Mutants of a nanobody against a Fibrobacter cysteine-rich secretory protein family protein

The target is a cysteine-rich secretory protein family protein from Fibrobacter, and the chain shown may be one domain of it.

Target sequence: MEPLTLAPEEKQTCTDKQAGDDLAENKAHGHFGACGEGAQNSGPNFNTSWRKTAIEVSDAYLKMMWEDEKALVTSGERDPNKDEDYSYIGHYLNMKGNYKTVACGITLSEDGKKGWFNVNFFRK

Starting nanobody, with residues numbered sequentially along the chain: DVQLVESGGGLVQAGGSLRLSCAASGFTFKLYAMYWGRQAPGKGREWVSGIYGVSGDTAYASSVKGRFTISRDNAKNTLYLQMNNLKPEDTALYYCVKAKYSSPFDIDNEDDYDYWGQGTQVTVSS

Every structure and every binding effect described here is computed; none has been measured in a laboratory.

The first mutant carries two edits, Y to E at position 32 in CDR1 and I to T at position 107 in CDR3. The parent sequence, here the starting nanobody, has no dependable predicted placement on the target, so what Y32 and I107 touch is unknown. The double edit is expected to weaken binding. The mutant has no reliable placement either, so contacts cannot explain the result. Both edits do remove greasy surface, an aromatic ring in one case and a branched aliphatic chain in the other, which may contribute. The parent sequence is unchanged.

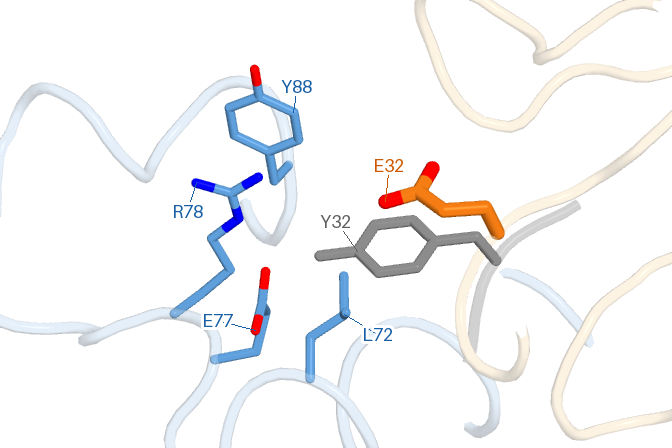
Y to E at position 32, with the old side chain gray, the new one orange and target residues L72, E77, R78 and Y88 blue. These views use one predicted model apiece and draw its polar contacts as dashes; the text goes by what most predictions agree on, which may be fewer bonds.

The second mutant combines Y to E at position 52 in CDR2 with F to D at position 105 in CDR3. Neither aromatic residue can be assigned a partner on the target in the parent sequence. When the two edits are introduced into the parent sequence, predicted binding to the target declines. The contacts remain unresolved. One plausible reason is that two aromatic rings give way to two negative charges, a poor exchange if either ring meets a nonpolar surface. The parent sequence stays as it was.

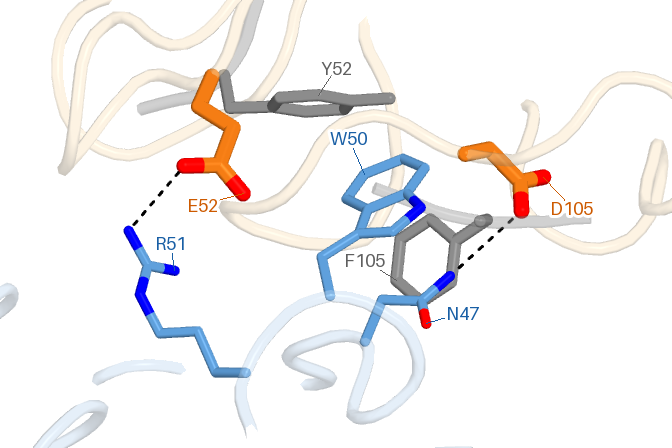
F to D at position 105 and Y to E at position 52, with the old binder laid onto the new pose and target residues N47, W50 and R51 shown.

Next come L to P at position 31 in CDR1 and F to G at position 105 in CDR3. The partners of L31 and F105 are still unknown. Put simply, the pair makes this binder stick to the target less tightly, according to the prediction. No trustworthy pose emerges to say why. Glycine has no side chain to offer, so the loss of the phenylalanine ring may matter, but L31P could be equally responsible. Neither edit is kept.

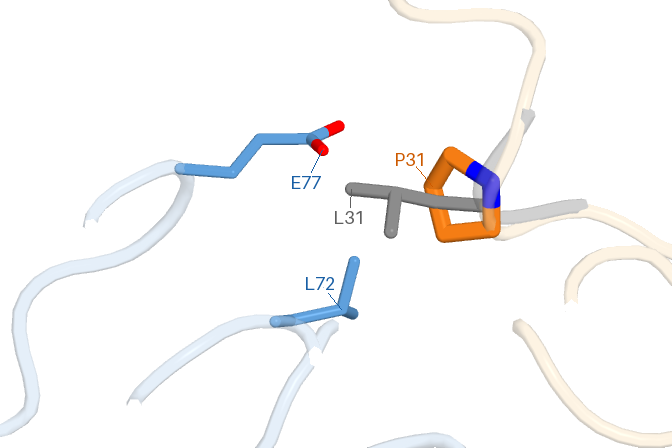
L to P at position 31, with the old binder laid onto the new pose and target residues L72 and E77 shown.

Another mutant places positive charge in two loops: T to R at position 28 in CDR1 and G to K at position 53 in CDR2. The parent sequence gives no usable picture of either site. After these edits, the binder is predicted to bind more loosely. The new side chains are long and charged where the old ones were small, and one or both may fit poorly. That is only an inference, since the mutant's contacts are unresolved too. The parent sequence does not change.

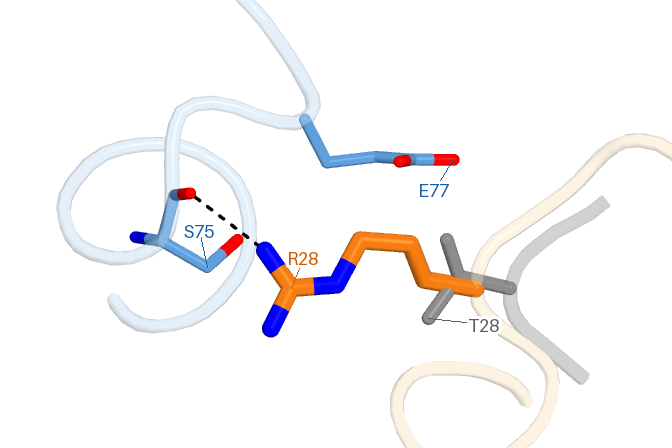
T to R at position 28, with target residues S75 and E77 shown.

Position 28 is edited again, this time from T to S, together with Y to R at position 32, also in CDR1. What T28 and Y32 touch is still not known. If both edits are introduced into the binder, binding to the target is predicted to weaken. T to S is a mild change that keeps the hydroxyl, whereas Y to R swaps an aromatic ring for a positive charge. Position 32 has now been given each sign of charge, in both cases alongside a second edit and in both cases with a predicted loss. The shared feature is the missing ring, which may be what counts. The parent sequence is retained.

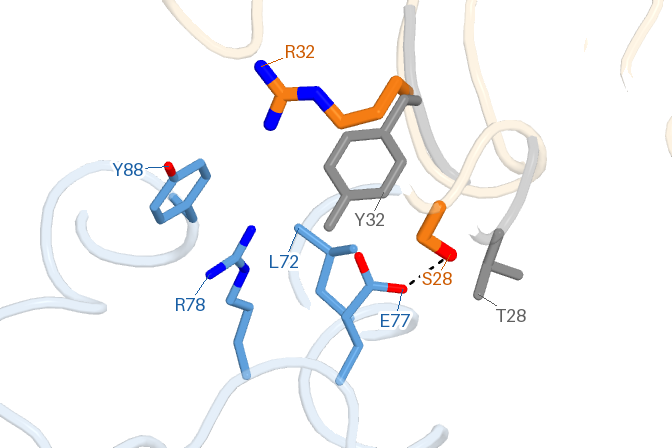
Y to R at position 32 and T to S at position 28, with target residues L72, E77, R78 and Y88 shown.

The following mutant moves a negative charge within CDR2, with S to D at position 55 and D to G at position 57. Again, the parent sequence offers no reliable contacts for either residue. It is the S55D and D57G variant whose binding to the target is assessed here, and that computed binding is weaker than that of the parent sequence. The structures do not show why, and the two edits cannot be separated. The parent sequence stands.

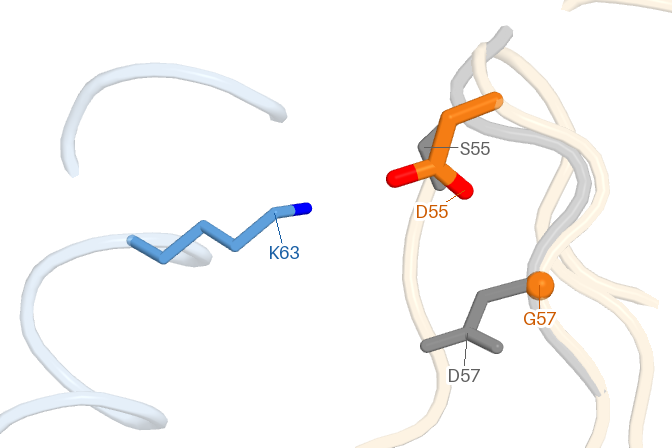
S to D at position 55 and D to G at position 57, with the old binder laid onto the new pose and target residue K63 shown.

A further mutant brings in two lysines, T to K at position 28 in CDR1 and V to K at position 54 in CDR2. The surroundings of T28 and V54 are unresolved in the parent sequence. The pair is expected to leave binding about as it is. With no dependable pose after the edits, the contacts do not reveal whether both lysines are harmless or whether one offsets the other. The edits are not carried forward.

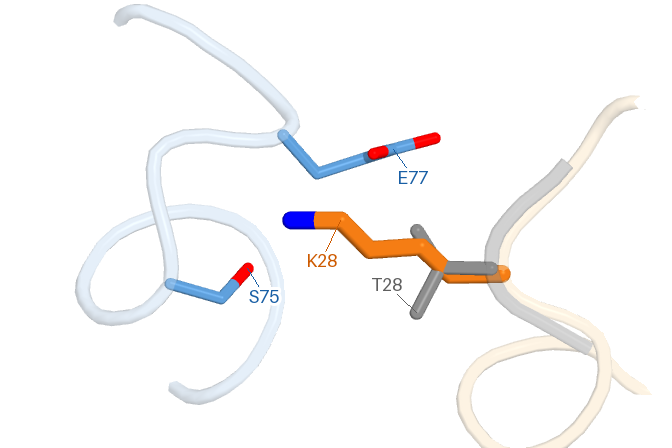
T to K at position 28, with target residues S75 and E77 shown.

A single edit follows, S to I at position 103 in CDR3. Nothing definite can be said about what S103 touches. When S to I at position 103 is introduced into the parent sequence, predicted binding to the target improves by a large margin. The complex now has a resolved interface, in which I103 packs against M64, M65, D68 and E69 on a target helix. Isoleucine is larger and far less polar than serine, so it probably suits the two methionines better. This edit is kept, and the mutant becomes the parent sequence.

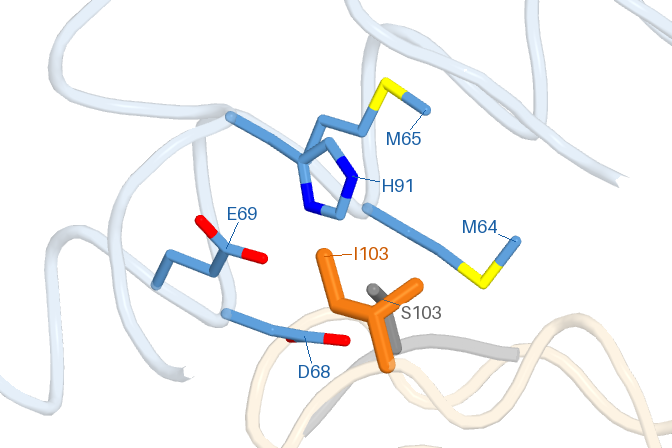
S to I at position 103, with target residues M64, M65, D68, E69 and H91 shown.

With contacts now visible, the next edits are Y to L at position 32 in CDR1 and K to Y at position 100 in CDR3. In the parent sequence, Y32 hydrogen-bonds to and packs against the target's E77, while K100 packs against the target's Y88. Put simply, the pair makes this binder stick to the target far less tightly, by the model's estimate. The dependable pose disappears. Leucine has no hydroxyl with which to replace tyrosine's hydrogen bond, a likely part of the loss, though the edit at position 100 is not ruled out. The parent sequence remains the S103I mutant.

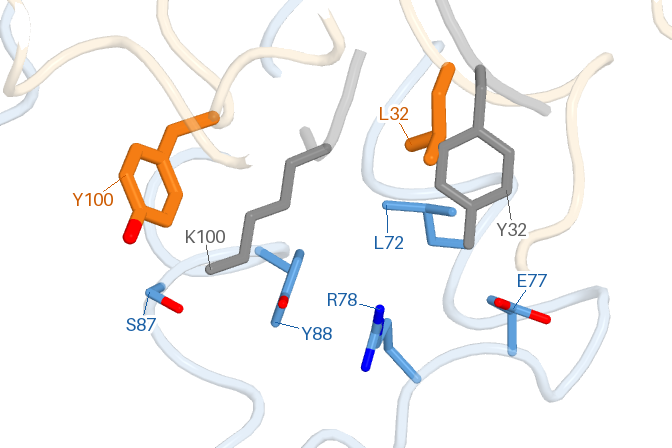
Y to L at position 32 and K to Y at position 100, with target residues L72, E77, R78, S87 and Y88 shown.

The next mutant has D to Y at position 57 in CDR2 and P to V at position 104 in CDR3. In the parent sequence, D57 forms a hydrogen bond to W50 and a salt bridge with R51, both in a target loop, while P104 has no steady partner. After the two edits, the binder is predicted to bind more tightly. Y57 gives up the polar contacts and packs on A60, K63 and M64 of the target helix, and the backbone of V104 hydrogen-bonds to Y61. Nearby, I103 gains contact with Y61 but loses D68. The broad tyrosine ring may repay the lost salt bridge, but the two edits are not separated. Both are carried forward in a new parent sequence.

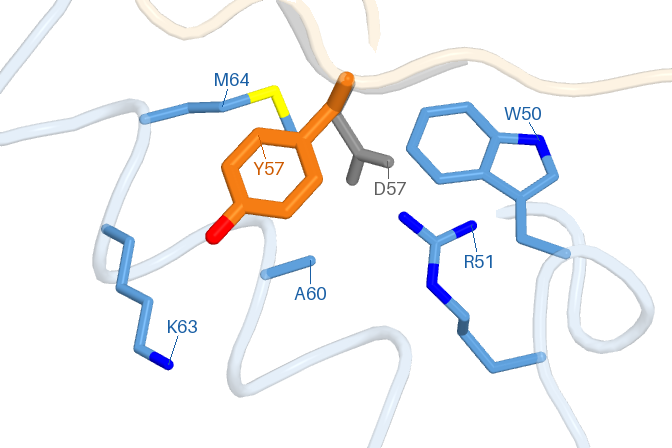
D to Y at position 57, with target residues W50, R51, A60, K63 and M64 shown.

Now Y to F at position 52 in CDR2 is paired with F to S at position 105 in CDR3. Y52 packs on the target's M64. F105 sits in a large pocket made by G43, P44, F46, Y61, M65, H91 and F117. If both edits are introduced into the binder, binding to the target is predicted to weaken greatly. F52 still packs on M64, but S105 keeps none of those seven contacts and touches only N45. Serine is too small and polar to replace the ring, so position 105 is the likelier source of the loss, though the pair is not isolated. The parent sequence is unchanged.

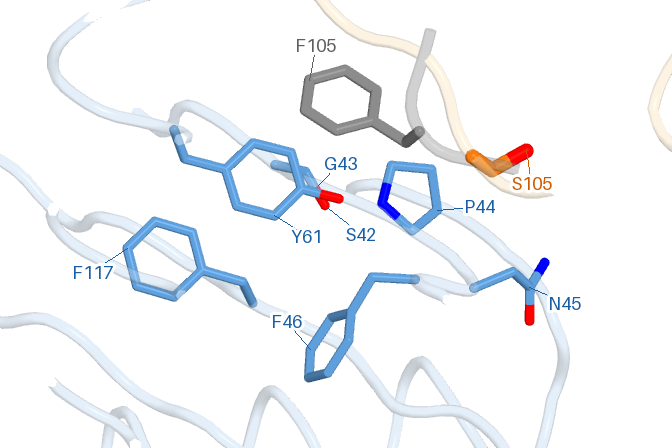
F to S at position 105, with target residues S42, G43, P44, N45, F46, Y61 and F117 shown.

Two CDR3 edits come next, F to Y at position 105 and I to N at position 107. F105 fills the pocket just described, and I107 packs on the target's N47. It is the F105Y and I107N variant whose binding to the target is assessed here, and that modelled binding is far weaker than that of the parent sequence. Y105 keeps G43, P44, Y61 and H91 but loses F46, M65 and F117, while N107 has no steady partner. Tyrosine's extra hydroxyl may be unwelcome in a mostly nonpolar pocket, though the asparagine may share the blame. Neither edit is retained.

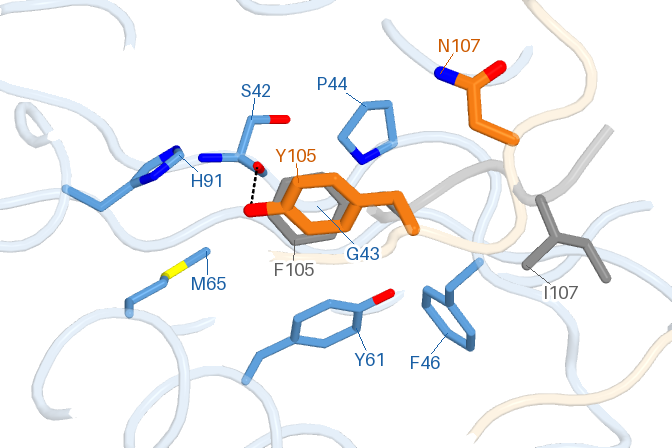
F to Y at position 105 and I to N at position 107, with target residues S42, G43, P44, F46, Y61, M65 and H91 shown.

The next pair is Y to E at position 52 in CDR2 and D to T at position 106 in CDR3. Y52 packs on M64, while D106 packs on N45 and forms a salt bridge with the target's K114. The double edit is expected to weaken binding. E52 finds a salt bridge with R51, and T106 hydrogen-bonds to the backbone of N45, but the binder shifts on the target, and L31 and V54 lose their contacts with A71. Uncharged threonine cannot keep the salt bridge to K114, which may be part of the cost. The parent sequence stays in place.

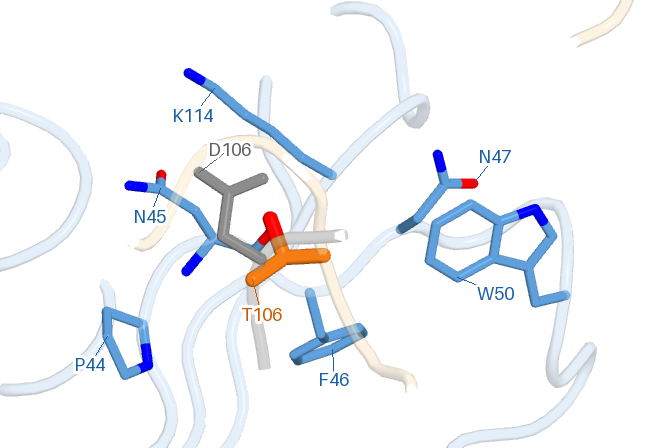
D to T at position 106, with target residues P44, N45, F46, N47, W50 and K114 shown.

Two neighboring CDR3 residues change next, I to P at position 107 and D to E at position 108. I107 packs on N47, and D108 forms a salt bridge with K114. When these edits are introduced into the parent sequence, predicted binding to the target improves. P107 still packs on N47, yet E108 has no steady partner, so the listed contacts do not explain the gain. Proline may favor a suitable loop shape, but that is a guess. Both edits are kept, giving a new parent sequence.

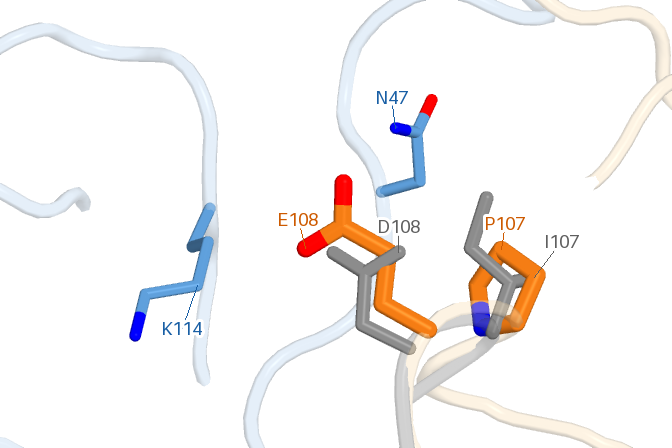
I to P at position 107 and D to E at position 108, with target residues N47 and K114 shown.

A lone edit, S to K at position 102 in CDR3, is tried on this background. S102 packs on the target's D68. Put simply, S to K at position 102 makes this binder stick to the target far less tightly, as predicted. The confident pose is lost. Lysine's charge is opposite to that of D68, so its greater size is the likelier problem. The parent sequence is kept.

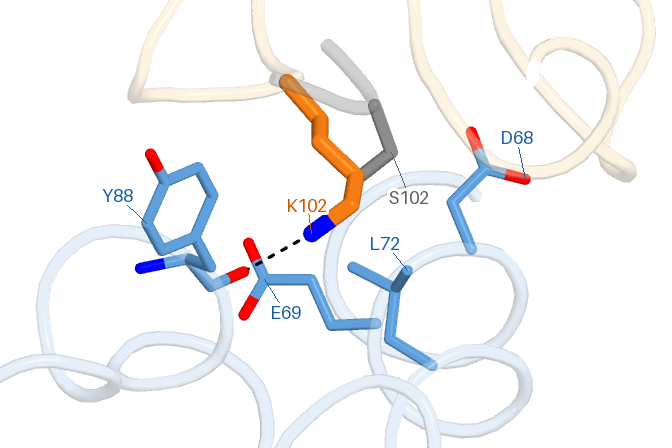
S to K at position 102, with target residues D68, E69, L72 and Y88 shown.

Another lone edit is G to S at position 53 in CDR2, where G53 makes only slight contact with D68. After G to S at position 53, the binder is predicted to bind much more loosely. S53 gains a hydrogen bond to D68, but Y32 loses its hydrogen bond to R78, V54 its packing on A71, and S55 its packing on E67. Even a small added side chain may disturb this close-fitting loop, at a cost that one new hydrogen bond does not repay. The parent sequence does not change.

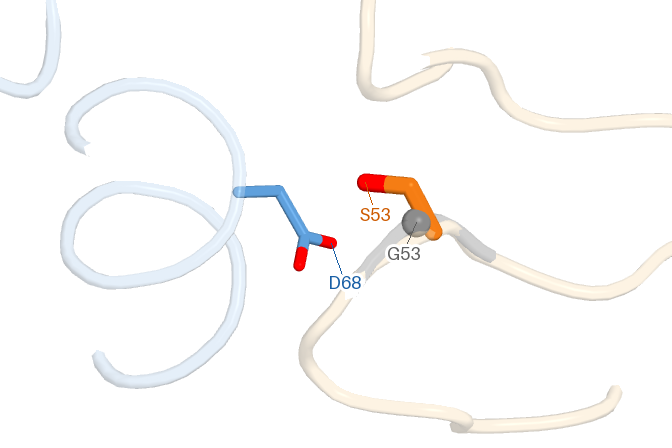
G to S at position 53, with target residue D68 shown.

Position 105 is then edited alone, from F to P. Besides filling its pocket, F105 makes backbone hydrogen bonds to N47 and Y61. If F to P at position 105 is introduced into the binder, binding to the target is predicted to weaken. P105 keeps the backbone bond to Y61 but packs only on H91, and the backbone bond to N47 is gone. Proline is smaller and has no aromatic ring, so it probably leaves much of the pocket unfilled. The edit is not kept.

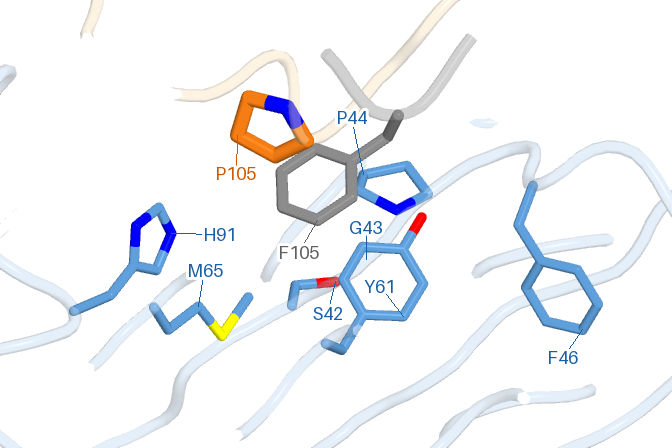
F to P at position 105, with target residues S42, G43, P44, F46, Y61, M65 and H91 shown.

The best design therefore carries S103I, D57Y, P104V, I107P and D108E, and its predicted binding is far stronger than that of the starting nanobody.

Final sequence: DVQLVESGGGLVQAGGSLRLSCAASGFTFKLYAMYWGRQAPGKGREWVSGIYGVSGYTAYASSVKGRFTISRDNAKNTLYLQMNNLKPEDTALYYCVKAKYSIVFDPENEDDYDYWGQGTQVTVSS

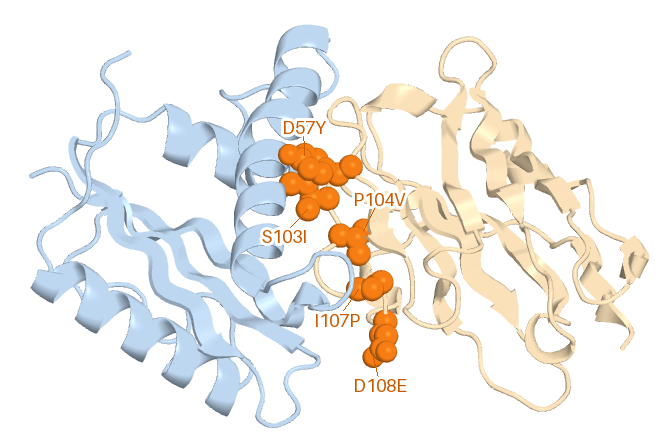
The whole final complex, with the target pale blue, the binder pale orange and the side chains that differ from the start as orange spheres.

Taken together, the predictions favor a binder that presses nonpolar CDR3 side chains against the target's helix and neighboring strands. Position 105 is the clearest anchor. It calls for phenylalanine: D, G, S, Y and P all accompany predicted losses, and P does so alone. Position 103 favors a greasy, branched side chain such as isoleucine, which packs on Y61, M64, M65 and E69. Position 102 favors a small residue beside D68, and lysine there is predicted to be very costly.

In CDR2, tyrosine at position 57 spans W50, A60, K63 and M64, though its benefit was seen only together with P104V. Position 53 is best left as glycine, since serine alone is predicted to hurt badly. Tyrosine at position 52 packs on M64, and its replacements, E and F, did worse only in company with other edits. In CDR1, tyrosine at position 32 reaches E77 and R78. E, R and L there all coincide with losses, again always in pairs, so the case for tyrosine is suggestive rather than proven. At position 107, proline appears in a better pair, while threonine and asparagine appear in worse ones.

What the predictions advise against is polar or undersized side chains in the pocket around F105, bulk at positions 53 and 102, and trust in any single new polar contact. A hydrogen bond to D68 and a salt bridge to R51 each appeared in a mutant that was predicted to bind less well.